Designing a minibinder against a bacterial intracellular protease

Our target was an intracellular protease from Pseudomonadota, possibly just one domain of it, and we began with a helical binder of 68 residues.

Target sequence: MKHVLILSTNGFEQSELMDPKANLENAGIKTTVASLEDGEIKGWDGGDWGKSVAVDITVGDVKVDDYDALLLPGGQINPDLLRVNDDAVQIVRDFAKADKPIAAICHAPWLLIEAGLVEGKTLTSYHSISTDMKNAGANFVDQEVARDGNLITSRNPDDIPAFSQALIDMVEGSAAKAA

Starting binder: NEELEREYAELAREYATYAAFAELSIEELRAGKESPKDMRLARQILEISLGHMEQNRRRMEAVARKLQ

Predicted starting complex, target first:
Amino acid sequence: MKHVLILSTNGFEQSELMDPKANLENAGIKTTVASLEDGEIKGWDGGDWGKSVAVDITVGDVKVDDYDALLLPGGQINPDLLRVNDDAVQIVRDFAKADKPIAAICHAPWLLIEAGLVEGKTLTSYHSISTDMKNAGANFVDQEVARDGNLITSRNPDDIPAFSQALIDMVEGSAAKAA
Amino acid sequence: NEELEREYAELAREYATYAAFAELSIEELRAGKESPKDMRLARQILEISLGHMEQNRRRMEAVARKLQ
């Protein structure tokens, strides 16, 4: 059974965590939610706090070898809090070092910038951080899904179905599962 | 100048989102009845949101100057 780590904290865009999580699970892929502290993290939905999700493991206990891929949900606050946390950024680096898929949507590519993964890569993101991506050396594109090696990026909640499918394909060996 | 008007609208929309985060955080801090963890989170979110609001305000002013 394939296993995806979801790294998030409070202020995640509700649909960008919950919908890809459900899509992975419906495909038979196990998910684990990692965060900075035990308990729950709160989502953001339509201008207010939304639903919470339980934290399964804290960042200090994450072992990259236990997982097949990394999923980074967006939100304006969530990745902004994570990118200044050394342990969270190190997890992103460790997945990249292990040549494992990393999927980042919306503002989550800020984490790819902080981890030093974007220079020379063809990537997308939420529109408002496109200048950050370009300044970090990305070949920025405005696409539903951009895939470059092990990196999968998408822009906003409208992209979630394609984003999820790209991650599923990569985790399951896409040639055997493409439809 | 359509590009500048679009840029201004997007900056204003982002500003409004950060303002909502800040307002809810202020509400939580003023109530003072949340756990220490939740109070710490509210302070962090408030600080981050105010920083982005100030940055977007400056960007909007720059765009407005170009629009006359």

The site combined nonpolar target residues (W44, W49, I77, L81, W110) with polar ones (Q76, H127, S128) and acidic ones (E37, D80). Two binder helices lay against it. Every structure and binding effect here was computed, and only experiments could confirm them. A script chose the mutations, always on the binder and always starting from the best design so far.

Mutant 1. We start with F21V and H52N. In the first helix, F21 had rested against target W44 and I77. In the second, H52 had hydrogen-bonded to target D80 and touched W110. With both mutations in place, the binder plausibly bound worse in the prediction. Valine kept its neighbours and binder Y18 gained a hydrogen bond to D80, while asparagine held D80 but lost W110. Smaller side chains probably buried less surface.

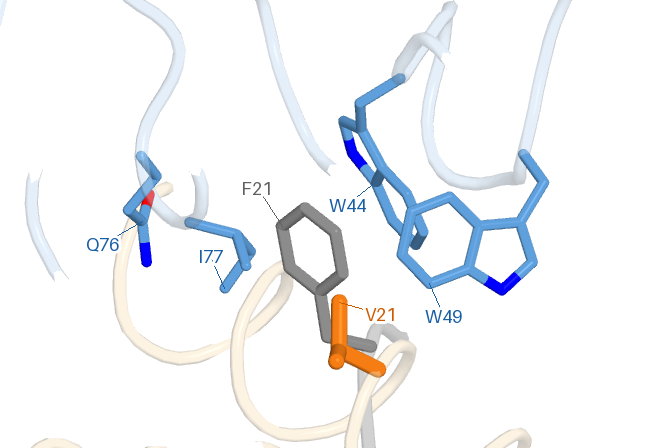
F21V near target W44, W49, Q76 and I77, with the old side chain gray, the new one orange and the target's residues blue. The close-ups each come from a single predicted structure, whose polar contacts are dashed; the text counts only contacts that most of the models share.

Mutant 2. Here F21V came with Q44K, at a second-helix glutamine that had lain against target L81. Predicted binding was, tentatively, much reduced. No reliable complex emerged, so there were no new contacts to read, although a charge beside leucine might have been costly.

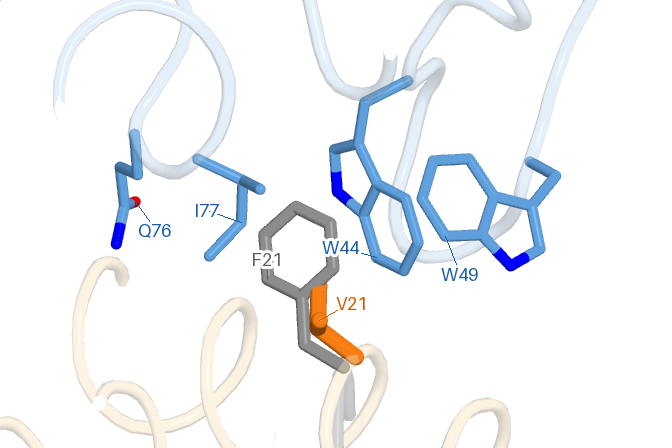
F21V beside target W44, W49, Q76 and I77.

Mutant 3. Next came Y18L and K37H. Y18 had touched target Q76, and K37 had met target E37 and hydrogen-bonded to the backbone of D38. This binder was predicted to stick less well than the best design so far. Leucine still touched Q76, histidine hydrogen-bonded to E37, and binder E14 gained a hydrogen bond to Q76. But the D38 bond went, as did the salt bridge from binder R40 to E37, perhaps loosening the hold on that acidic loop.

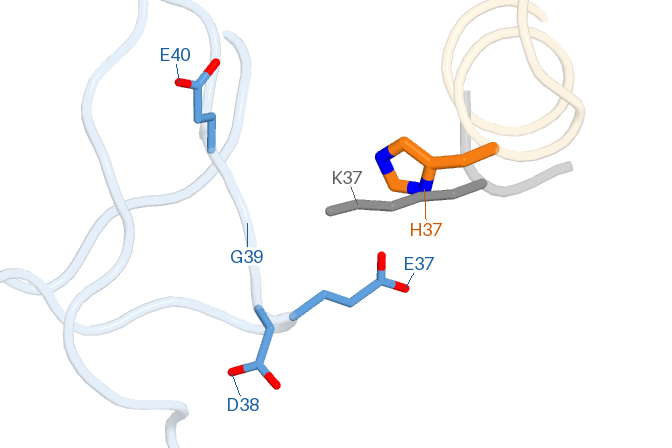
K37H beside target E37, D38, G39 and E40.

Mutant 4. E14A replaced a first-helix glutamate that had hydrogen-bonded to target S128. The modelled binder plausibly bound worse. Alanine only grazed target Q76. Since this mutation came alone, we could reasonably infer that the polar pocket favored a side chain able to accept hydrogen bonds.

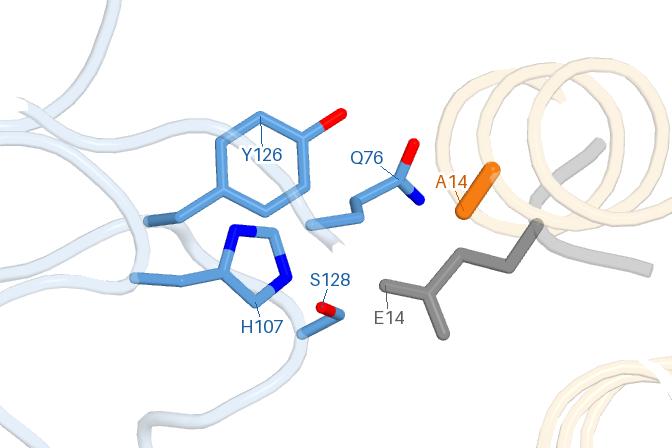
E14A among target Q76, H107, Y126 and S128.

Mutant 5. E14V and Q44Y changed the partners of target S128 and L81, respectively. Computed binding fell sharply, a tentative result with no dependable placement of the binder. Valine could not supply glutamate's hydrogen bond, but the bulky tyrosine might also have contributed.

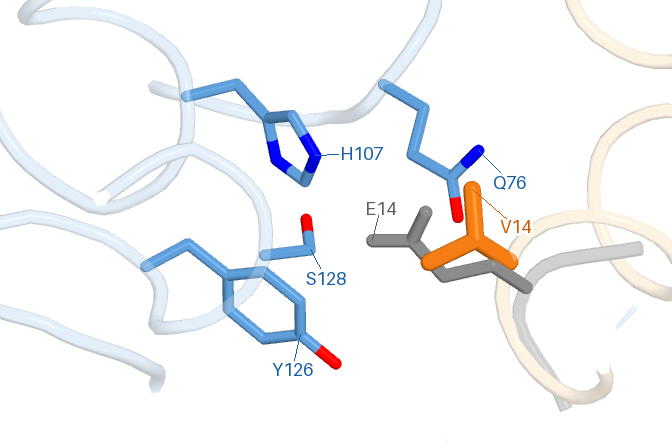
E14V among target Q76, H107, Y126 and S128.

Mutant 6. K37Y and L41F put rings on the second helix, where K37 had met target E37 and D38, and L41 had touched N10. The binder was expected to stick far less well than the best design so far. Its position was uncertain, leaving lost charge and crowding as guesses.

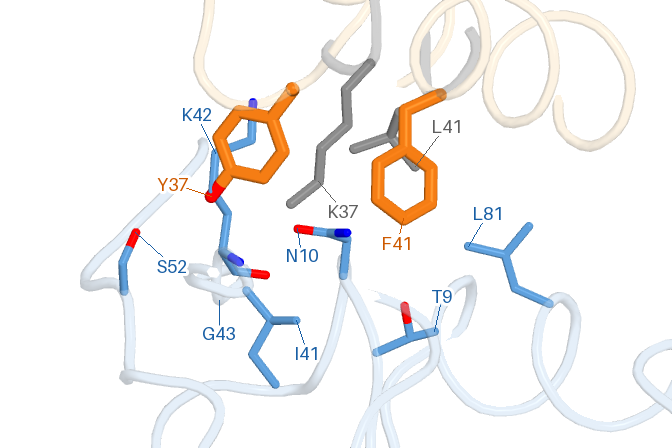
K37Y and L41F, laid onto the earlier design's pose, near target N10, K42 and L81.

Mutant 7. Now consider L24Q and L41I, at leucines that had touched target W44 and N10, respectively. In the prediction, this binder plausibly bound about the same, and we kept the starting design. Glutamine retained W44, reached W49 and hydrogen-bonded to target D48, whereas isoleucine hardly reached N10. A gain may have offset a loss.

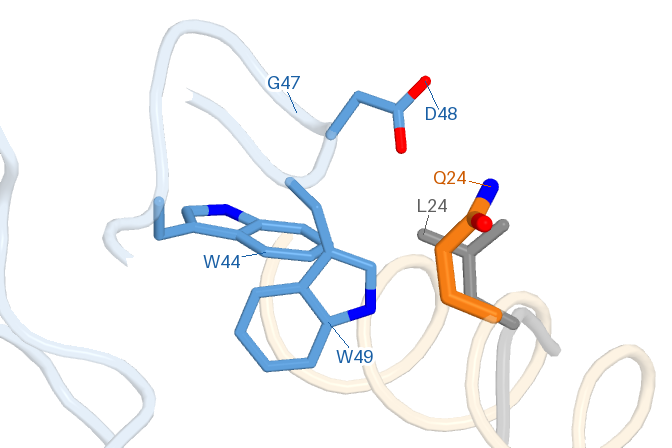
L24Q beside target W44, G47, D48 and W49.

Mutant 8. F21Y and I48F enlarged the residues lying against target W44 and I77 in the first helix and L81 in the second. Predicted binding was tentatively reduced. Tyrosine added a hydrogen bond to the I77 backbone, phenylalanine spread across target D80, L81 and V84, and binder E10 reached S128. However, binder H52 lost W110, so the larger ring at 48 may have disturbed its neighbour.

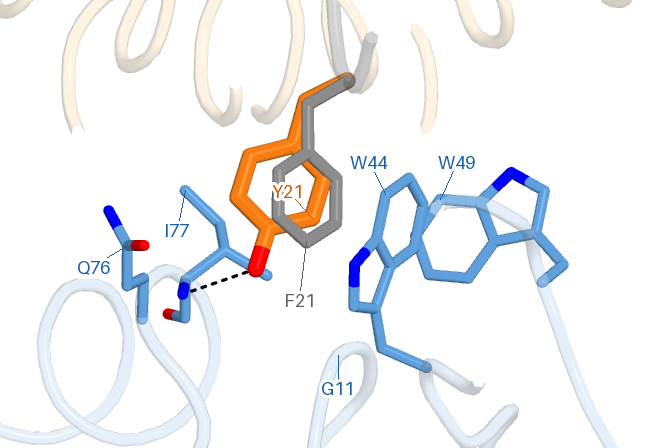
F21Y among target G11, W44, W49, Q76 and I77.

Mutant 9. T17M and I48Y altered residues that had touched target Q76 and L81, respectively. This binder was computed to stick far less well than the best design so far. No trustworthy arrangement appeared. A ring at 48 again accompanied a setback, though never on its own.

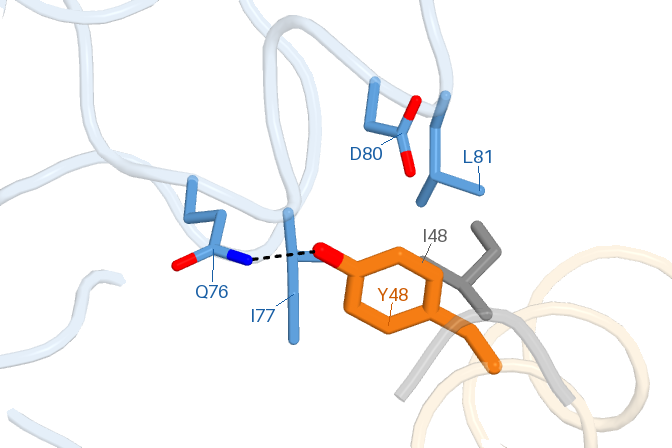
I48Y beside target Q76, I77, D80 and L81.

Mutant 10. E28F replaced a first-helix residue that had just brushed target K42, and L41A shortened the partner of target N10. The modelled binder plausibly bound much worse. It could not be placed with confidence, so contacts offered no explanation.

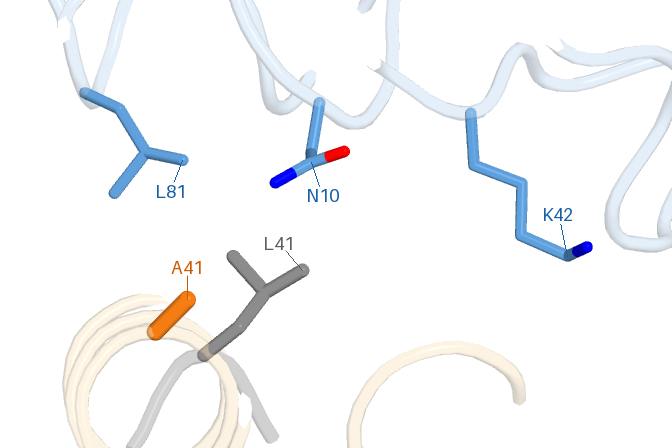
L41A near target N10, K42 and L81.

Mutant 11. S49D changed a second-helix serine that had only skimmed target I77. Computed binding was, tentatively, reduced. Aspartate scarcely met target Q76, while binder E14 lost its bond to S128 and H52 lost W110. A charge in this spot may have shifted both helices.

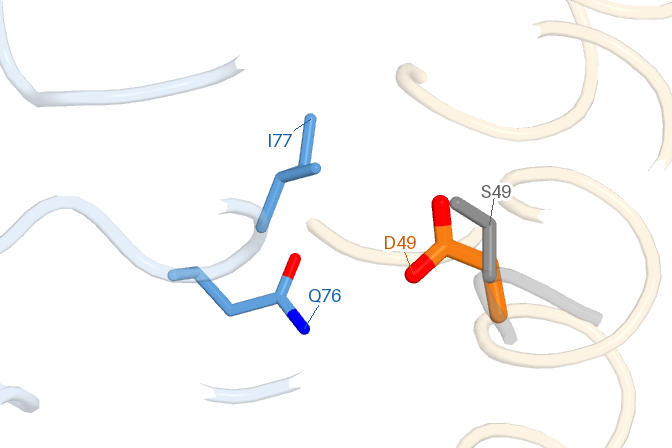
S49D near target Q76 and I77.

Mutant 12. Then came T17Q and H52R. T17 had touched target Q76, and H52 had engaged D80 and W110. This binder was predicted to stick better, and it became the best design so far. Glutamine kept Q76 and hydrogen-bonded to target W44 and the G47 backbone. Arginine formed a salt bridge with D80 and retained W110, despite the like charge of target R83 nearby. Binder I48 also gained I77 and D80. Longer polar side chains seemed to suit these spots, though the credit could not be divided.

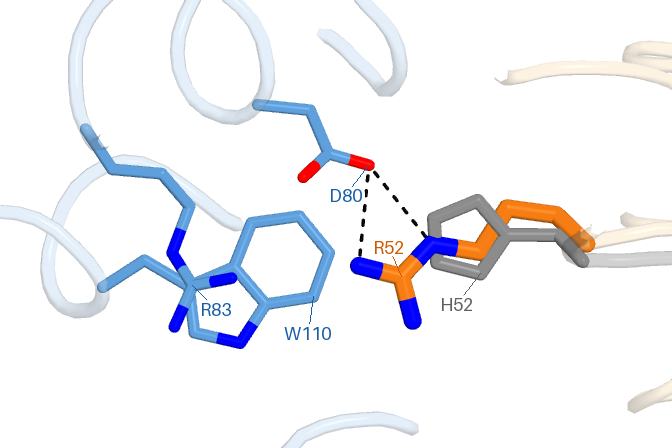
H52R beside target D80, R83 and W110.

Mutant 13. On that background came E14D and E23R, both in the first helix. E14 by then hydrogen-bonded to target H107 and S128 and touched Y126, while E23 had no lasting contact. The modelled binder plausibly bound better, and both mutations were carried forward. Aspartate kept those partners and added Q76, hydrogen-bonding to it through the binder's backbone. Arginine merely brushed target G47. Binder R6 gained H127 and a salt bridge to D142, and E10 reached Y126, although the K37–D38 and R40–E37 links disappeared. The shorter acid may have let the helix settle closer.

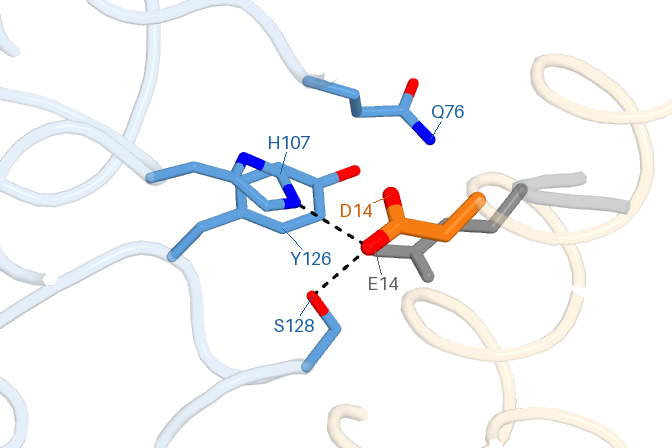
E14D among target Q76, H107, Y126 and S128.

Mutant 14. Q17V and R52Y replaced the glutamine bonded to target W44 and G47 and the arginine paired with D80. Predicted binding was tentatively reduced. Valine touched W44 and Q76 without hydrogen bonds. Tyrosine kept W110 and hydrogen-bonded to D80 and R83, but could form no salt bridge. Binder D14 gained a bond to Y126, while R6 and E10 lost their recent contacts. Losing the glutamine's bonds or the charge pair could each have mattered.

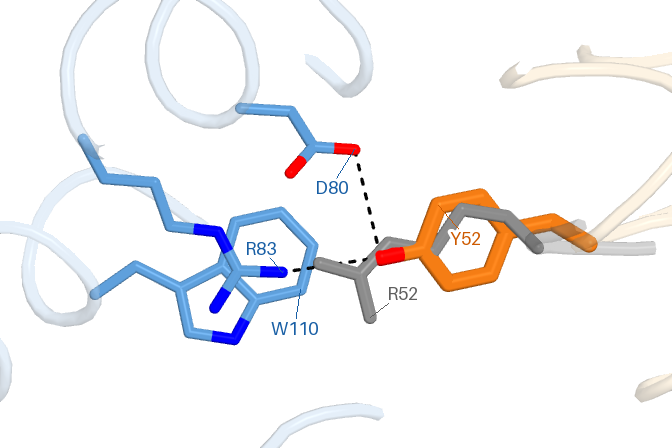
R52Y beside target D80, R83 and W110.

Mutant 15. F21Y returned with R52H. F21 had nestled against target W44, W49 and I77, and R52 against D80 and W110. This binder was expected to stick far less well than the best design so far. Tyrosine traded W49 for Q76, and histidine kept W110 but offered D80 a hydrogen bond in place of the salt bridge. Binder E28 bonded to W49 and the K37 and R40 links returned, while R6 and E10 again lost contacts. The binder may have rocked away from target H127 and D142.

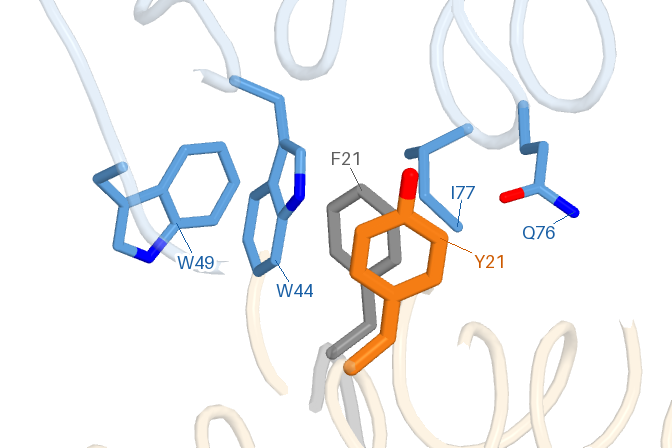
F21Y beside target W44, W49, Q76 and I77.

Mutant 16. R13Y replaced a first-helix arginine that had hydrogen-bonded to target Y126. In the prediction, the binder plausibly bound far better, and it became the best design so far. Yet tyrosine only grazed target G46, Q76 and Y126. Binder D14 now bonded to Q76 through its side chain instead of its backbone, and F21 reached target G11. These small shifts did not explain so large a gain.

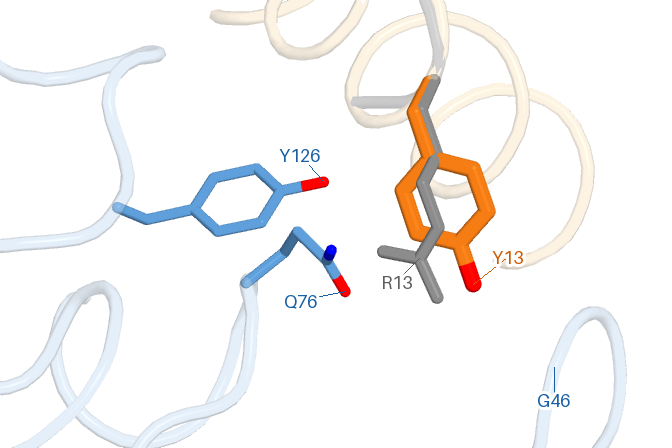
R13Y near target G46, Q76 and Y126.

Mutant 17. F21Y was tried alone, where phenylalanine had touched target G11, W44, W49 and I77. Computed binding was, tentatively, about unchanged, and we kept phenylalanine. Tyrosine retained all but G11, and binder E7 reached target H127. The patch apparently accepted either ring, hinting that the partner mutations lay behind the setbacks in mutants 8 and 15, although the backgrounds differed.

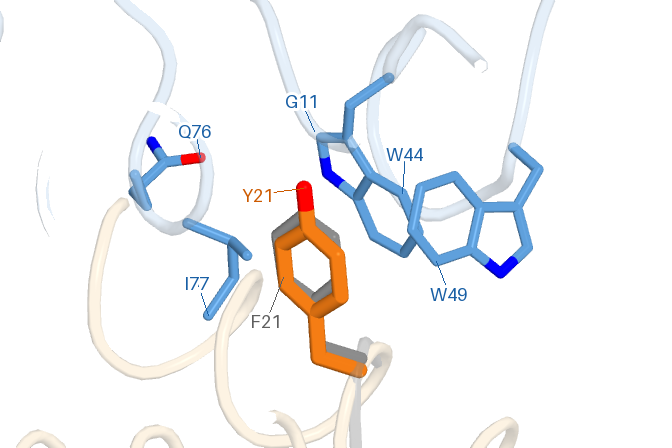
F21Y among target G11, W44, W49, Q76 and I77.

The best design overall was mutant 16, carrying R13Y, E14D, T17Q, E23R and H52R. It was predicted to bind far better than the start, with a confidently modelled interface.

Final binder: NEELEREYAELAYDYAQYAAFARLSIEELRAGKESPKDMRLARQILEISLGRMEQNRRRMEAVARKLQ

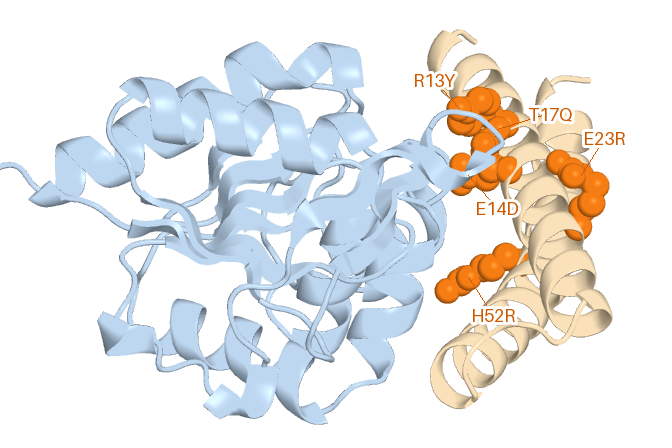
The whole final complex, with the target pale blue, the binder pale orange and the side chains that differ from the start as orange spheres.

So what did this target want? The predictions favored an aromatic ring at binder position 21 against target W44, W49 and I77, supported by isoleucines at 45 and 48. Around that core they favored an acid at 14 for target Q76, H107 and S128, glutamine at 17 for W44 and G47, and arginine at 52 for D80 and W110, though D14, Q17 and R52 each arrived with another mutation. Tyrosine at 13 gave the clearest single gain, for reasons unknown. At the edges, binder E3, R6, K37 and R59 paired with target K134, D142, E37 and D132, respectively. The predictions argued against removing the acid at 14 or adding one at 49. Less firmly, since these came in pairs, they disfavored valine at 21, rings at 48, lysine or tyrosine at 44, and giving up the positive charge at 37 or 52.